The target was a tail assembly chaperone from Caudoviricetes.

Target sequence: MTEYAPMLPGFEAPKTGMSKLEQRCSQHLVMLQDLGLLKDQDQVMAQLVMDLAHAVALSAAAGKAAGTALAVKPLMEALDKLPKPATEDAFAKMMQEAGLVG

Starting nanobody, numbered sequentially along the chain: EVQLVESGGGLVQPGGSLRLSCAASGSTDSINRKAWYRQAPGKGRELVAGITSSGKTKYADSVKGRFTISRDNAKNTLYLQMNSLRPEDTAVYYCAFIQVFWGYPESIEYWGQGTLVTVSS

Co-folded model of the target and the binder:
């Protein structure tokens, strides 16, 4: 096994340990980018989505229900502000698979 | 995680056709790029054709109009139809299922073992 340098500060996303929520959010953003829907003005919101998804994952893994709950609503609001694909079913399905339905 | 097995390679005359298949096993829910690469002797591995989760395709200039990438999501299988084959298409062809991440340069890549295509008279 190759020894690796320590993770860079501020970008310590786990390569193989990304939560399901983070993976689903990333997949959604990649899909929007592939469809040409993710404009320059959306870049900050897209980054916010990934940061919030990470925060939810960390809080949930630490058993911090209050921290988790505080991040979910801003995450849902950020997701809602992204461009929408042509089919509402694609967005709704992503929300279900990420565990945000309810 | 994901295991990939290519098939369909072989020896073919110039102008001939082959269809490569790549059967995937394991969970592919997170895969957002599927592609065929090739590596000719003494050369680096190069992209031949790719398809995104939204169905958008991309082809190397050298194969445009001759090769077609397609997928069957129900069978979890990726295909490469190769028509009008030329001697310079001779290479080992690799199937790749890739998860790219928005905002990160790193990806998770699953590779098959490769299937040899030889185009010769």
């Amino acid at each position: 096994m190759t020894e690796y340098a320590p993770m860079l500060p501020g970008f310590e996303a786990p390569k193989t340990g990304m939560s399901k929520l983070e993976q689903r959010c990333s997949q959604h953003l990649v899909m929007l980018q592939d469809l040409g829907l993710l404009k320059d003005q959306d870049q900050v919101m897209a980054q916010l989505v990934m940061d919030l998804a990470h925060a939810v994952a960390l809080s949930a893994a630490a058993g911090k229900a209050a921290g988790t709950a505080l991040a979910v609503k801003p995450l849902m609001e950020a997701l809602d502000k992204l461009p929408k694909p042509a089919t509402e079913d694609a967005f709704a399905k992503m929300m279900q698979e990420a565990g945000l339905v309810g | 995680e994901v295991q990939l097995v290519e098939s369909g390679g072989g020896l073919v005359q110039p102008g001939g056709s082959l269809r490569l298949s790549c059967a995937a096993s394991g969970s592919t829910d997170s895969i957002n790029r599927k592609a065929w690469y090739r590596q000719a002797p003494g050369k680096g591995r190069e992209l031949v054709a790719g398809i995104t989760s939204s169905g958008k395709t991309k082809y190397a200039d050298s194969v445009k109009g001759r090769f077609t990438i397609s997928r069957d999501n129900a069978k979890n299988t990726l295909y490469l139809q190769m028509n009008s084959l030329r001697p310079e298409d001779t290479a080992v062809y690799y199937c790749a299922f890739i998860q790219v991440f928005w905002g990160y340069p790193e990806s998770i890549e699953y590779w098959g073992q490769g299937t040899l295509v030889t185009v010769s008279s």

All structures and binding outcomes here were computed, with no affinity measurements behind them.

Tyr104Phe with Ile108Trp, both in the nanobody's CDR3, left an equally good predicted binder. Tyr104 had made no steady contact, whereas Phe104 rested against target Met18. Ile108 had only grazed target Lys15, and the larger tryptophan lay against both Lys15 and Thr16. The pose shifted and the added contact brought no net gain, so the starting design remained the running best.

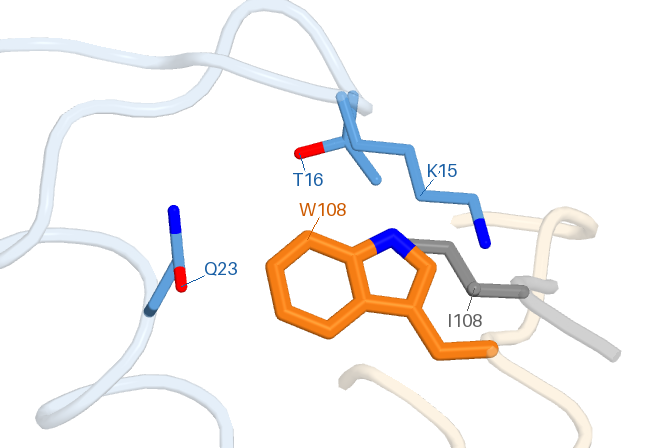
Ile108Trp near target Lys15, Thr16 and Gln23, with the old side chain gray, the new one orange and target residues blue. Each close-up shows one of several predicted models, with close polar atoms joined by dashes; some don't hold up in repeat predictions, and the text doesn't count them.

Next to the running best, the Ile108Asn variant was predicted to bind the target equally well. In a shifted pose, the small polar asparagine brushed target Pro14 and Lys15, about as lightly as isoleucine had touched Lys15. Neither side chain seemed to contribute much, and Ile108 stayed.

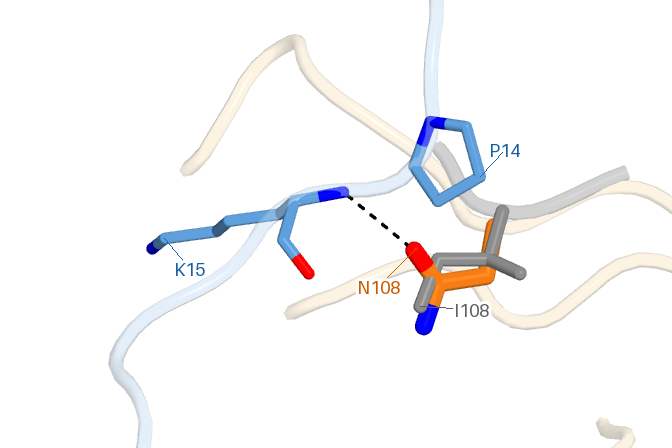
Ile108Asn near target Pro14 and Lys15, with the old binder laid onto the new pose.

Thr52Asn, in CDR2, appeared to improve predicted binding. Asparagine sat against target Asp34 as threonine had, but the pose moved, and neighboring binder Ser53 gained a backbone hydrogen bond and close contact with that aspartate. The benefit may therefore have come from how the loop settled around Asp34. This variant became the running best.

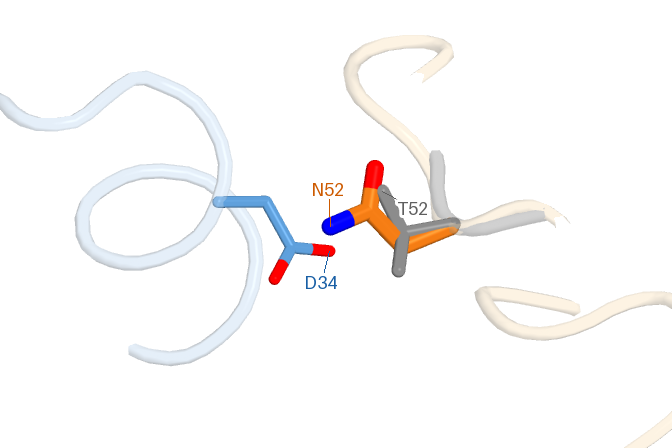
Thr52Asn beside target Asp34, with the old binder laid onto the new pose.

Arg33Lys, in CDR1, left a weaker predicted binder and was dropped. Lysine kept the salt bridge to target Asp34, but as the pose shifted, binder Ser53 lost its hold on Asp34 and binder Phe101 left target Ser26. Positive charge alone was apparently insufficient; arginine's longer reach and broad guanidinium group may have held the surrounding loops in a better position.

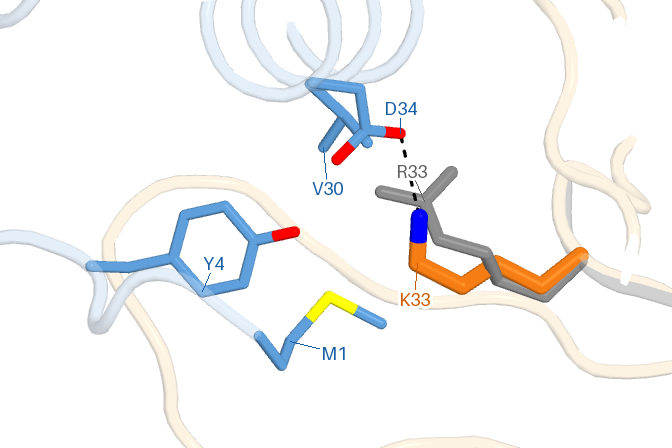
Arg33Lys with target Val30 and Asp34, the old binder laid onto the new pose.

The Tyr104Phe variant, now tested alone, was modelled to bind about as well as the running best. Tyr104 had by this point come to lie against target Met18, while phenylalanine only skimmed Met18 and Met50. The pose moved and binder Ser53 loosened against target Asp34. The tyrosine hydroxyl seemed dispensable, but removing it offered no advantage, so it stayed.

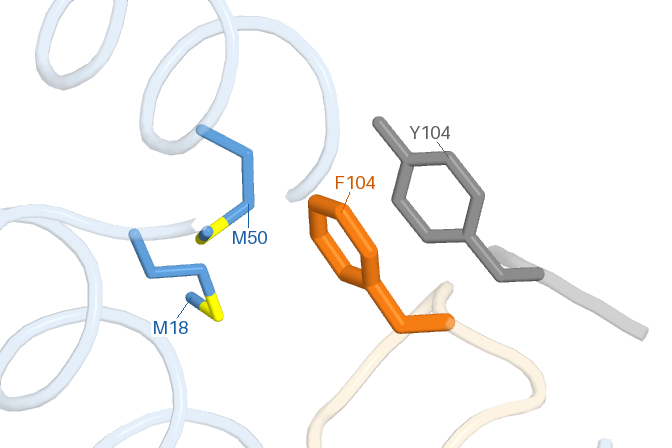
Tyr104Phe near target Met18 and Met50.

Tyr104Arg appeared to improve binding in the prediction and was carried forward. Arginine lay against target Met18 as tyrosine had, which its long aliphatic stem allows despite the charged tip. The pose shifted, and binder Ser53 and Phe101 lost close contact with target Asp34 and Ser26, respectively. These contacts did not explain the gain.

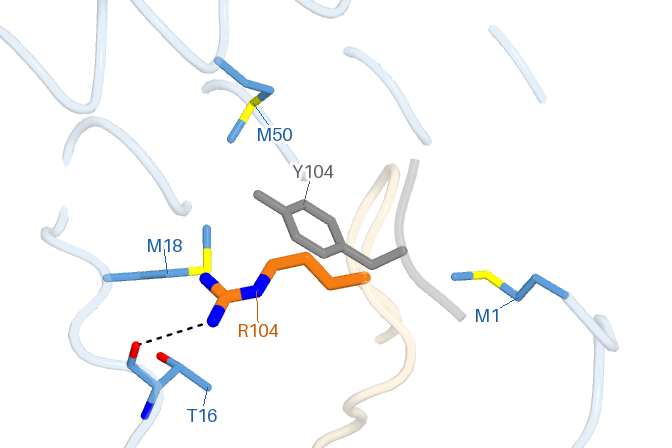
Tyr104Arg with target Thr16, Met18 and Met50.

Arg33Lys together with Ser54Arg left a much weaker predicted binder, and neither was kept. Lys33 made only glancing contact with target Asp34 in place of the salt bridge. In CDR2, Arg54 still lay against target Asp34 and Leu35 but lacked serine's hydrogen bond to the Asp34 backbone, and binder Ser53 lost its backbone bond too. Binder Phe101 and Ile108 reached target Thr16 in the new pose, which evidently did not make up for the disruption around Asp34.

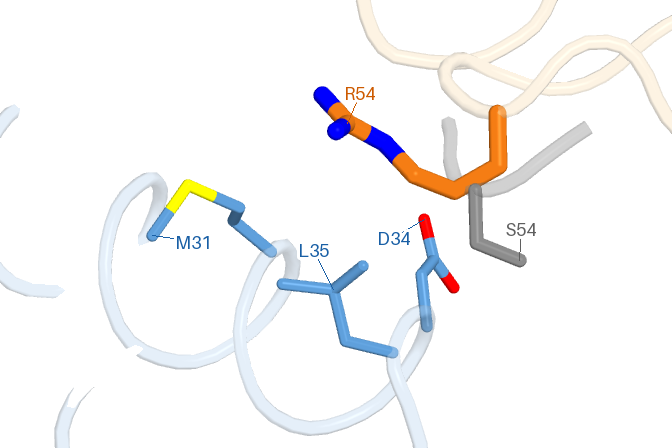
Ser54Arg near target Met31, Asp34 and Leu35.

Next to the running best, the variant with Arg33Lys alone was predicted to bind worse and was discarded. This time lysine had no steady contact, so the salt bridge to target Asp34 was gone, although the shifted pose let binder Gln99 hydrogen-bond to target Gln23. The decline was smaller than with the pair, suggesting that Ser54Arg had added a cost of its own.

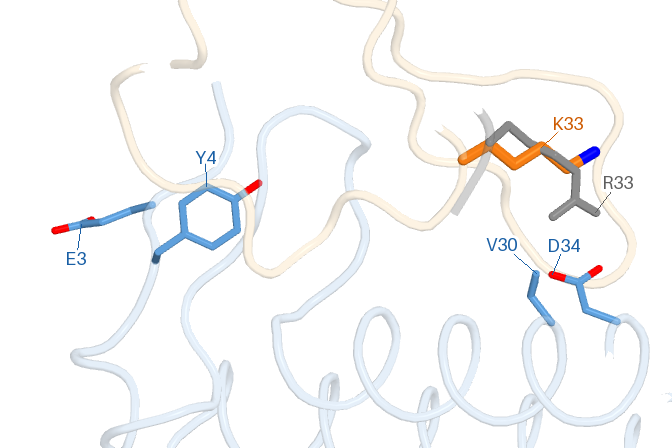
Arg33Lys with target Glu3, Tyr4, Val30 and Asp34.

Ser54Arg with Arg104Phe appeared to impair predicted binding severely. The pose changed, and binder positions 53 and 54 again lost their hydrogen bonds to target Asp34. Phe104 lay against target Lys15, whereas arginine had touched Met18. Crowding in CDR2 and the removal of a previously favorable arginine could both have contributed, and neither replacement was retained.

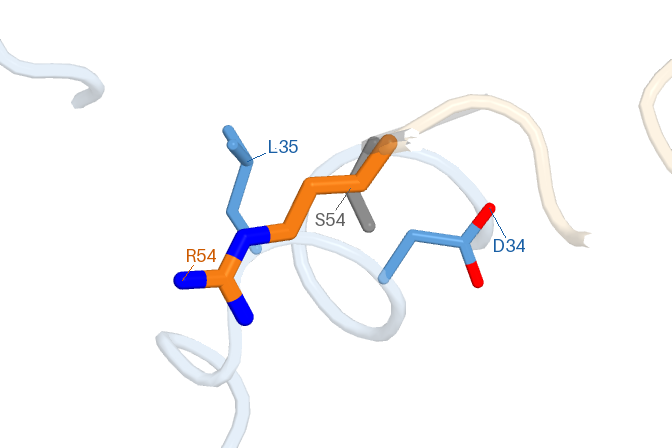
Ser54Arg beside target Asp34 and Leu35.

Gln99Asn with Phe101Tyr, both in CDR3, left a weaker binder by prediction and was set aside. The shorter amide at 99 traded a faint touch on target Gln23 for one on Gln27, while Tyr101 kept phenylalanine's contact with target Met18. The pose shifted, but these small differences gave no clear cause for the loss.

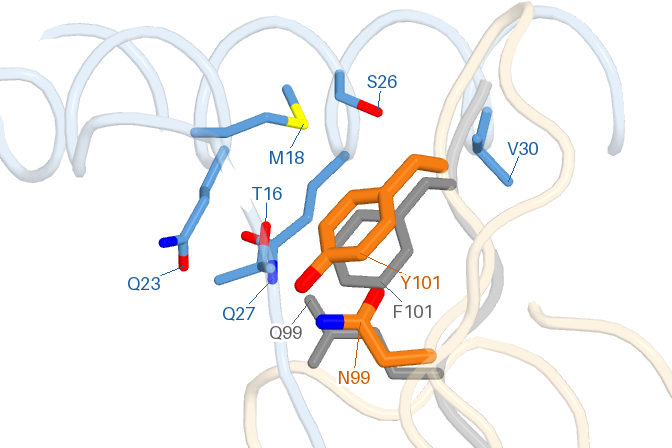
Phe101Tyr and Gln99Asn with target Thr16, Met18, Gln23 and Gln27.

The Ile51Lys variant was expected to bind as well as the running best. Neither side chain at this CDR2 position touched the target steadily, so the new charge had no partner there. Binder Phe101 picked up contact with target Thr16 without evident benefit, and Ile51 stayed.

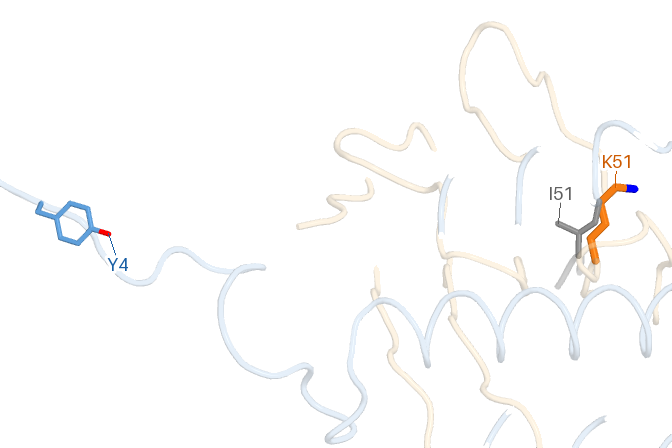
Ile51Lys with target Tyr4.

Val100Ile, in CDR3, appeared to have no effect on predicted binding. Both branched hydrophobic side chains rested against Val30 on the target's helix, although the pose shifted. That patch seemed to accept the extra carbon without rewarding it, and valine was retained.

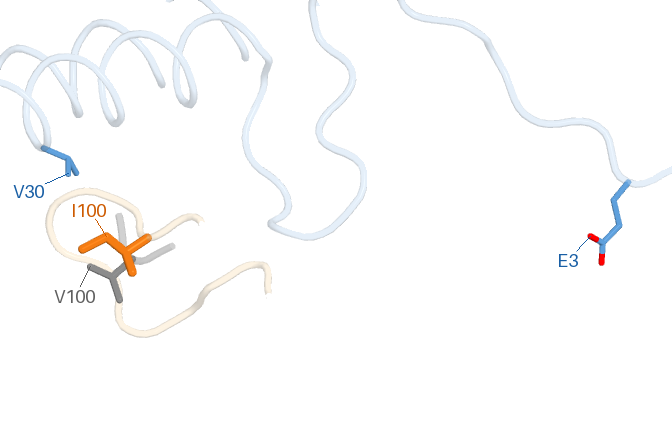
Val100Ile with target Glu3 and Val30.

Ser30Gly, in CDR1, left an equally good predicted binder and was not adopted. Glycine, like serine, only brushed target Gln27. As the pose moved, binder Asp29 exchanged its backbone hydrogen bond to Gln27 for salt bridges with target Lys20 and Arg24, and binder Phe101 reached target Thr16. The gains and losses may have cancelled.

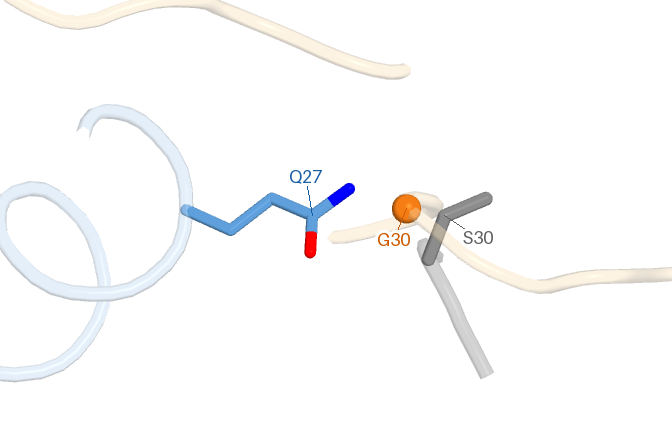
Ser30Gly near target Gln27.

Next to the running best, the variant combining Ser30Leu and Trp102Tyr was predicted to bind better, and both replacements were carried forward. Where serine had grazed target Gln27, leucine lay across Gln23, Arg24 and Gln27, whose long side chains offer nonpolar stems. In CDR3, Tyr102 preserved tryptophan's backbone hydrogen bond to target Ser26 and its contacts with Leu29, Ala46 and Met50. It gave up target Gln47, but added Gln33 and Leu38 and hydrogen-bonded to both the backbone and side chain of Gln43, a fit suited to a ring with a polar tip.

Nearby, binder Asp29 gained a salt bridge to target Arg24, binder Asn32 closed against target Gln27, and binder Gln99 hydrogen-bonded to target Gln23. The credit could not be divided between the two replacements.

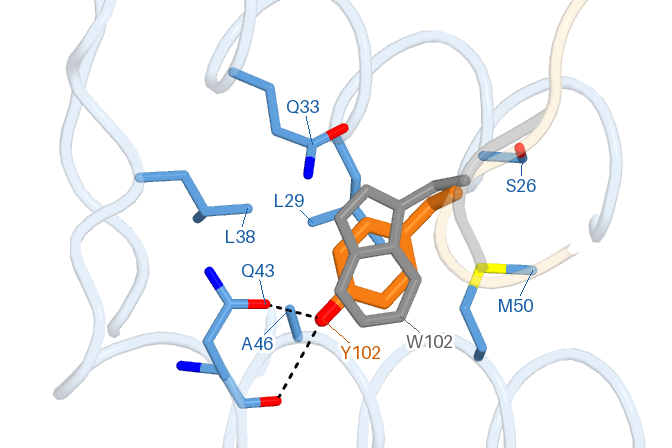
Trp102Tyr among target Ser26, Leu29, Gln33, Leu38, Gln43, Ala46 and Met50.

Ile108Pro appeared to impair modelled binding and was dropped. Proline kept isoleucine's contact with target Thr16, but binder Val100 came away from target Val30. Since tryptophan and asparagine had been tolerated here in earlier variants, proline's constrained backbone may have disturbed the shape of CDR3.

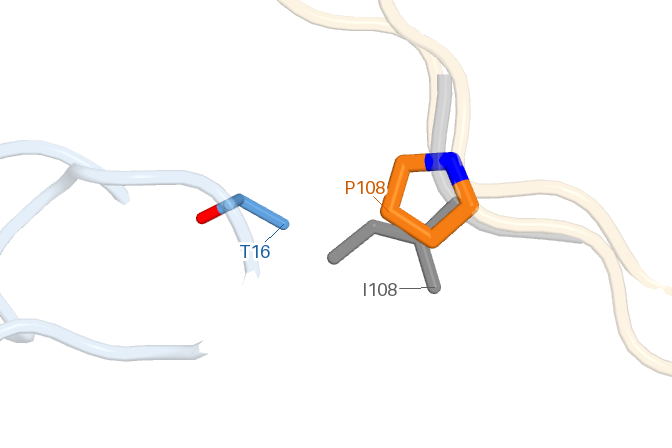
Ile108Pro beside target Thr16.

Arg33Glu left a weaker predicted binder, so arginine stayed. Glutamate could not form the salt bridge with the likewise negative target Asp34 and made no steady contact. The pose shifted, binder Asn32 lost its hydrogen bond and contact with target Gln27, and binder Ser53 lost its backbone bond to Asp34. As with lysine, the effect suggested that arginine helped to position the interface.

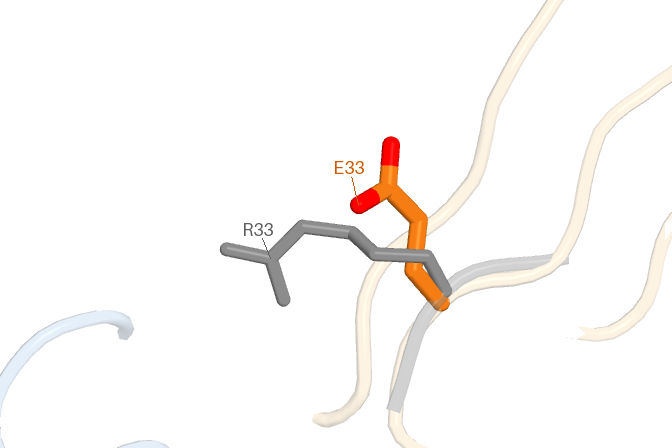
Arg33Glu, with the old binder laid onto the new pose and no target residue close enough to draw.

The Tyr102Thr variant was predicted to bind far worse than the running best and was discarded. Threonine kept the backbone hydrogen bond to target Ser26 and the contact with Leu29, but lost Gln33, Leu38, Ala46, Met50 and the hydrogen bonds to Gln43. It was probably too short to fill the site that tryptophan and tyrosine had occupied.

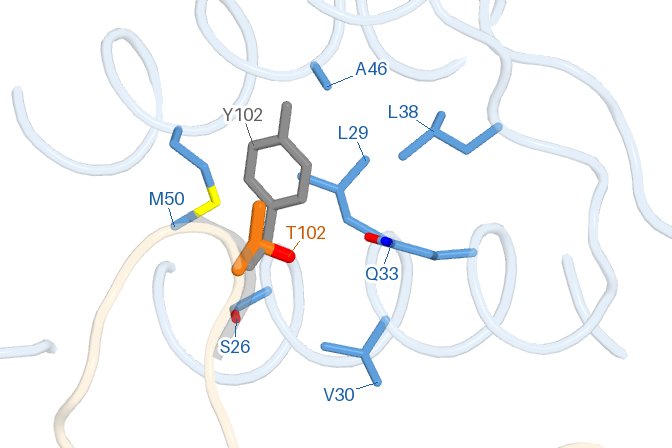
Tyr102Thr with target Ser26, Leu29, Gln33, Leu38, Ala46 and Met50.

Ser54Arg with Phe101Trp appeared to impair predicted binding greatly, and neither was kept. This time Arg54 retained serine's contacts, including the hydrogen bond to the backbone of target Asp34. Trp101 stayed on target Met18 but exchanged Thr16 for Gln23 and Ser26. In the shifted pose, binder Asn32 loosened from target Gln27 and binder Gln99 lost its bond to target Gln23. Either bulkier side chain might have been responsible, though every variant containing Arg54 had fared much worse.

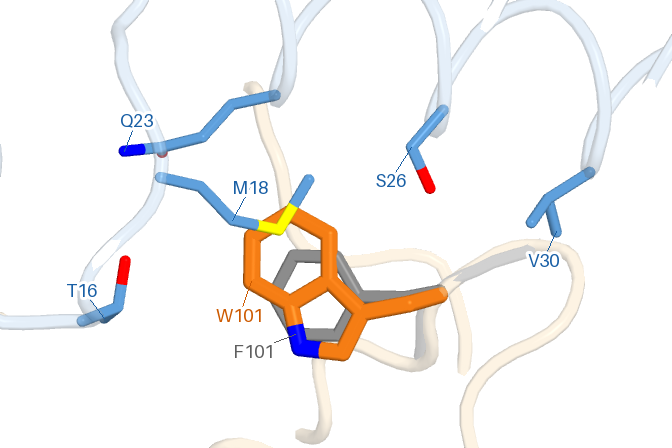
Phe101Trp near target Thr16, Met18, Gln23 and Ser26.

Asp29Arg in CDR1 with Ser53Gln in CDR2 left a weaker predicted binder and was not adopted. Arg29 kept the backbone hydrogen bond to target Gln27, but placed a positive charge beside target Arg24, where aspartate had formed a salt bridge. Gln53 preserved serine's bonds to target Asp34 and also reached Met31 and hydrogen-bonded to Gln27. The pose shifted, and charge repulsion was a plausible cause of the loss, though neither replacement was tested alone.

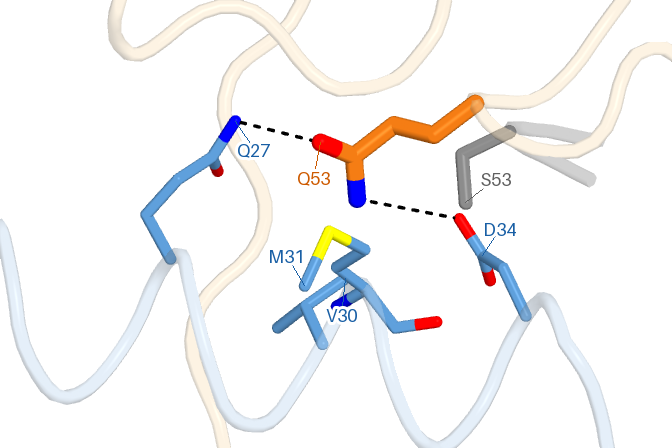
Ser53Gln with target Gln27, Val30, Met31 and Asp34.

The best design overall carried Ser30Leu, Thr52Asn, Trp102Tyr and Tyr104Arg. It was predicted to bind far better than the starting nanobody, with moderate confidence in the modelled interface.

Final sequence: EVQLVESGGGLVQPGGSLRLSCAASGSTDLINRKAWYRQAPGKGRELVAGINSSGKTKYADSVKGRFTISRDNAKNTLYLQMNSLRPEDTAVYYCAFIQVFYGRPESIEYWGQGTLVTVSS

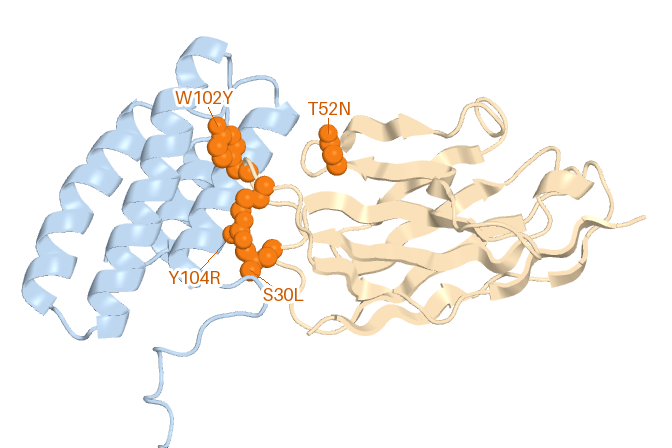
The final complex, with the target pale blue, the binder pale orange and side chains that differ from the start as orange spheres.

The predictions favored a binder that gripped the target's helix from Gln23 to Leu35 and filled the adjoining site formed by Leu29, Leu38, Gln43, Ala46 and Met50. That site called for a large aromatic at binder position 102, with tyrosine also supplying hydrogen bonds. Target Asp34 was best served by binder Arg33 and compact polar residues in CDR2, namely Asn52, Ser53 and Ser54. Around target Arg24 and Gln27, the favored design placed an acid at 29, leucine at 30 and asparagine at 32. Target Val30 accepted valine or isoleucine at 100, and target Met18 was covered by binder Phe101 and Arg104, the latter also hydrogen-bonding to the backbone of target Thr16 in the final model.

The predictions argued against lysine or glutamate at binder position 33, a short side chain such as threonine at 102, and proline at 108. Arginine at 54 or 29, and larger rings at 101, also looked unfavorable, although these were seen only alongside other replacements.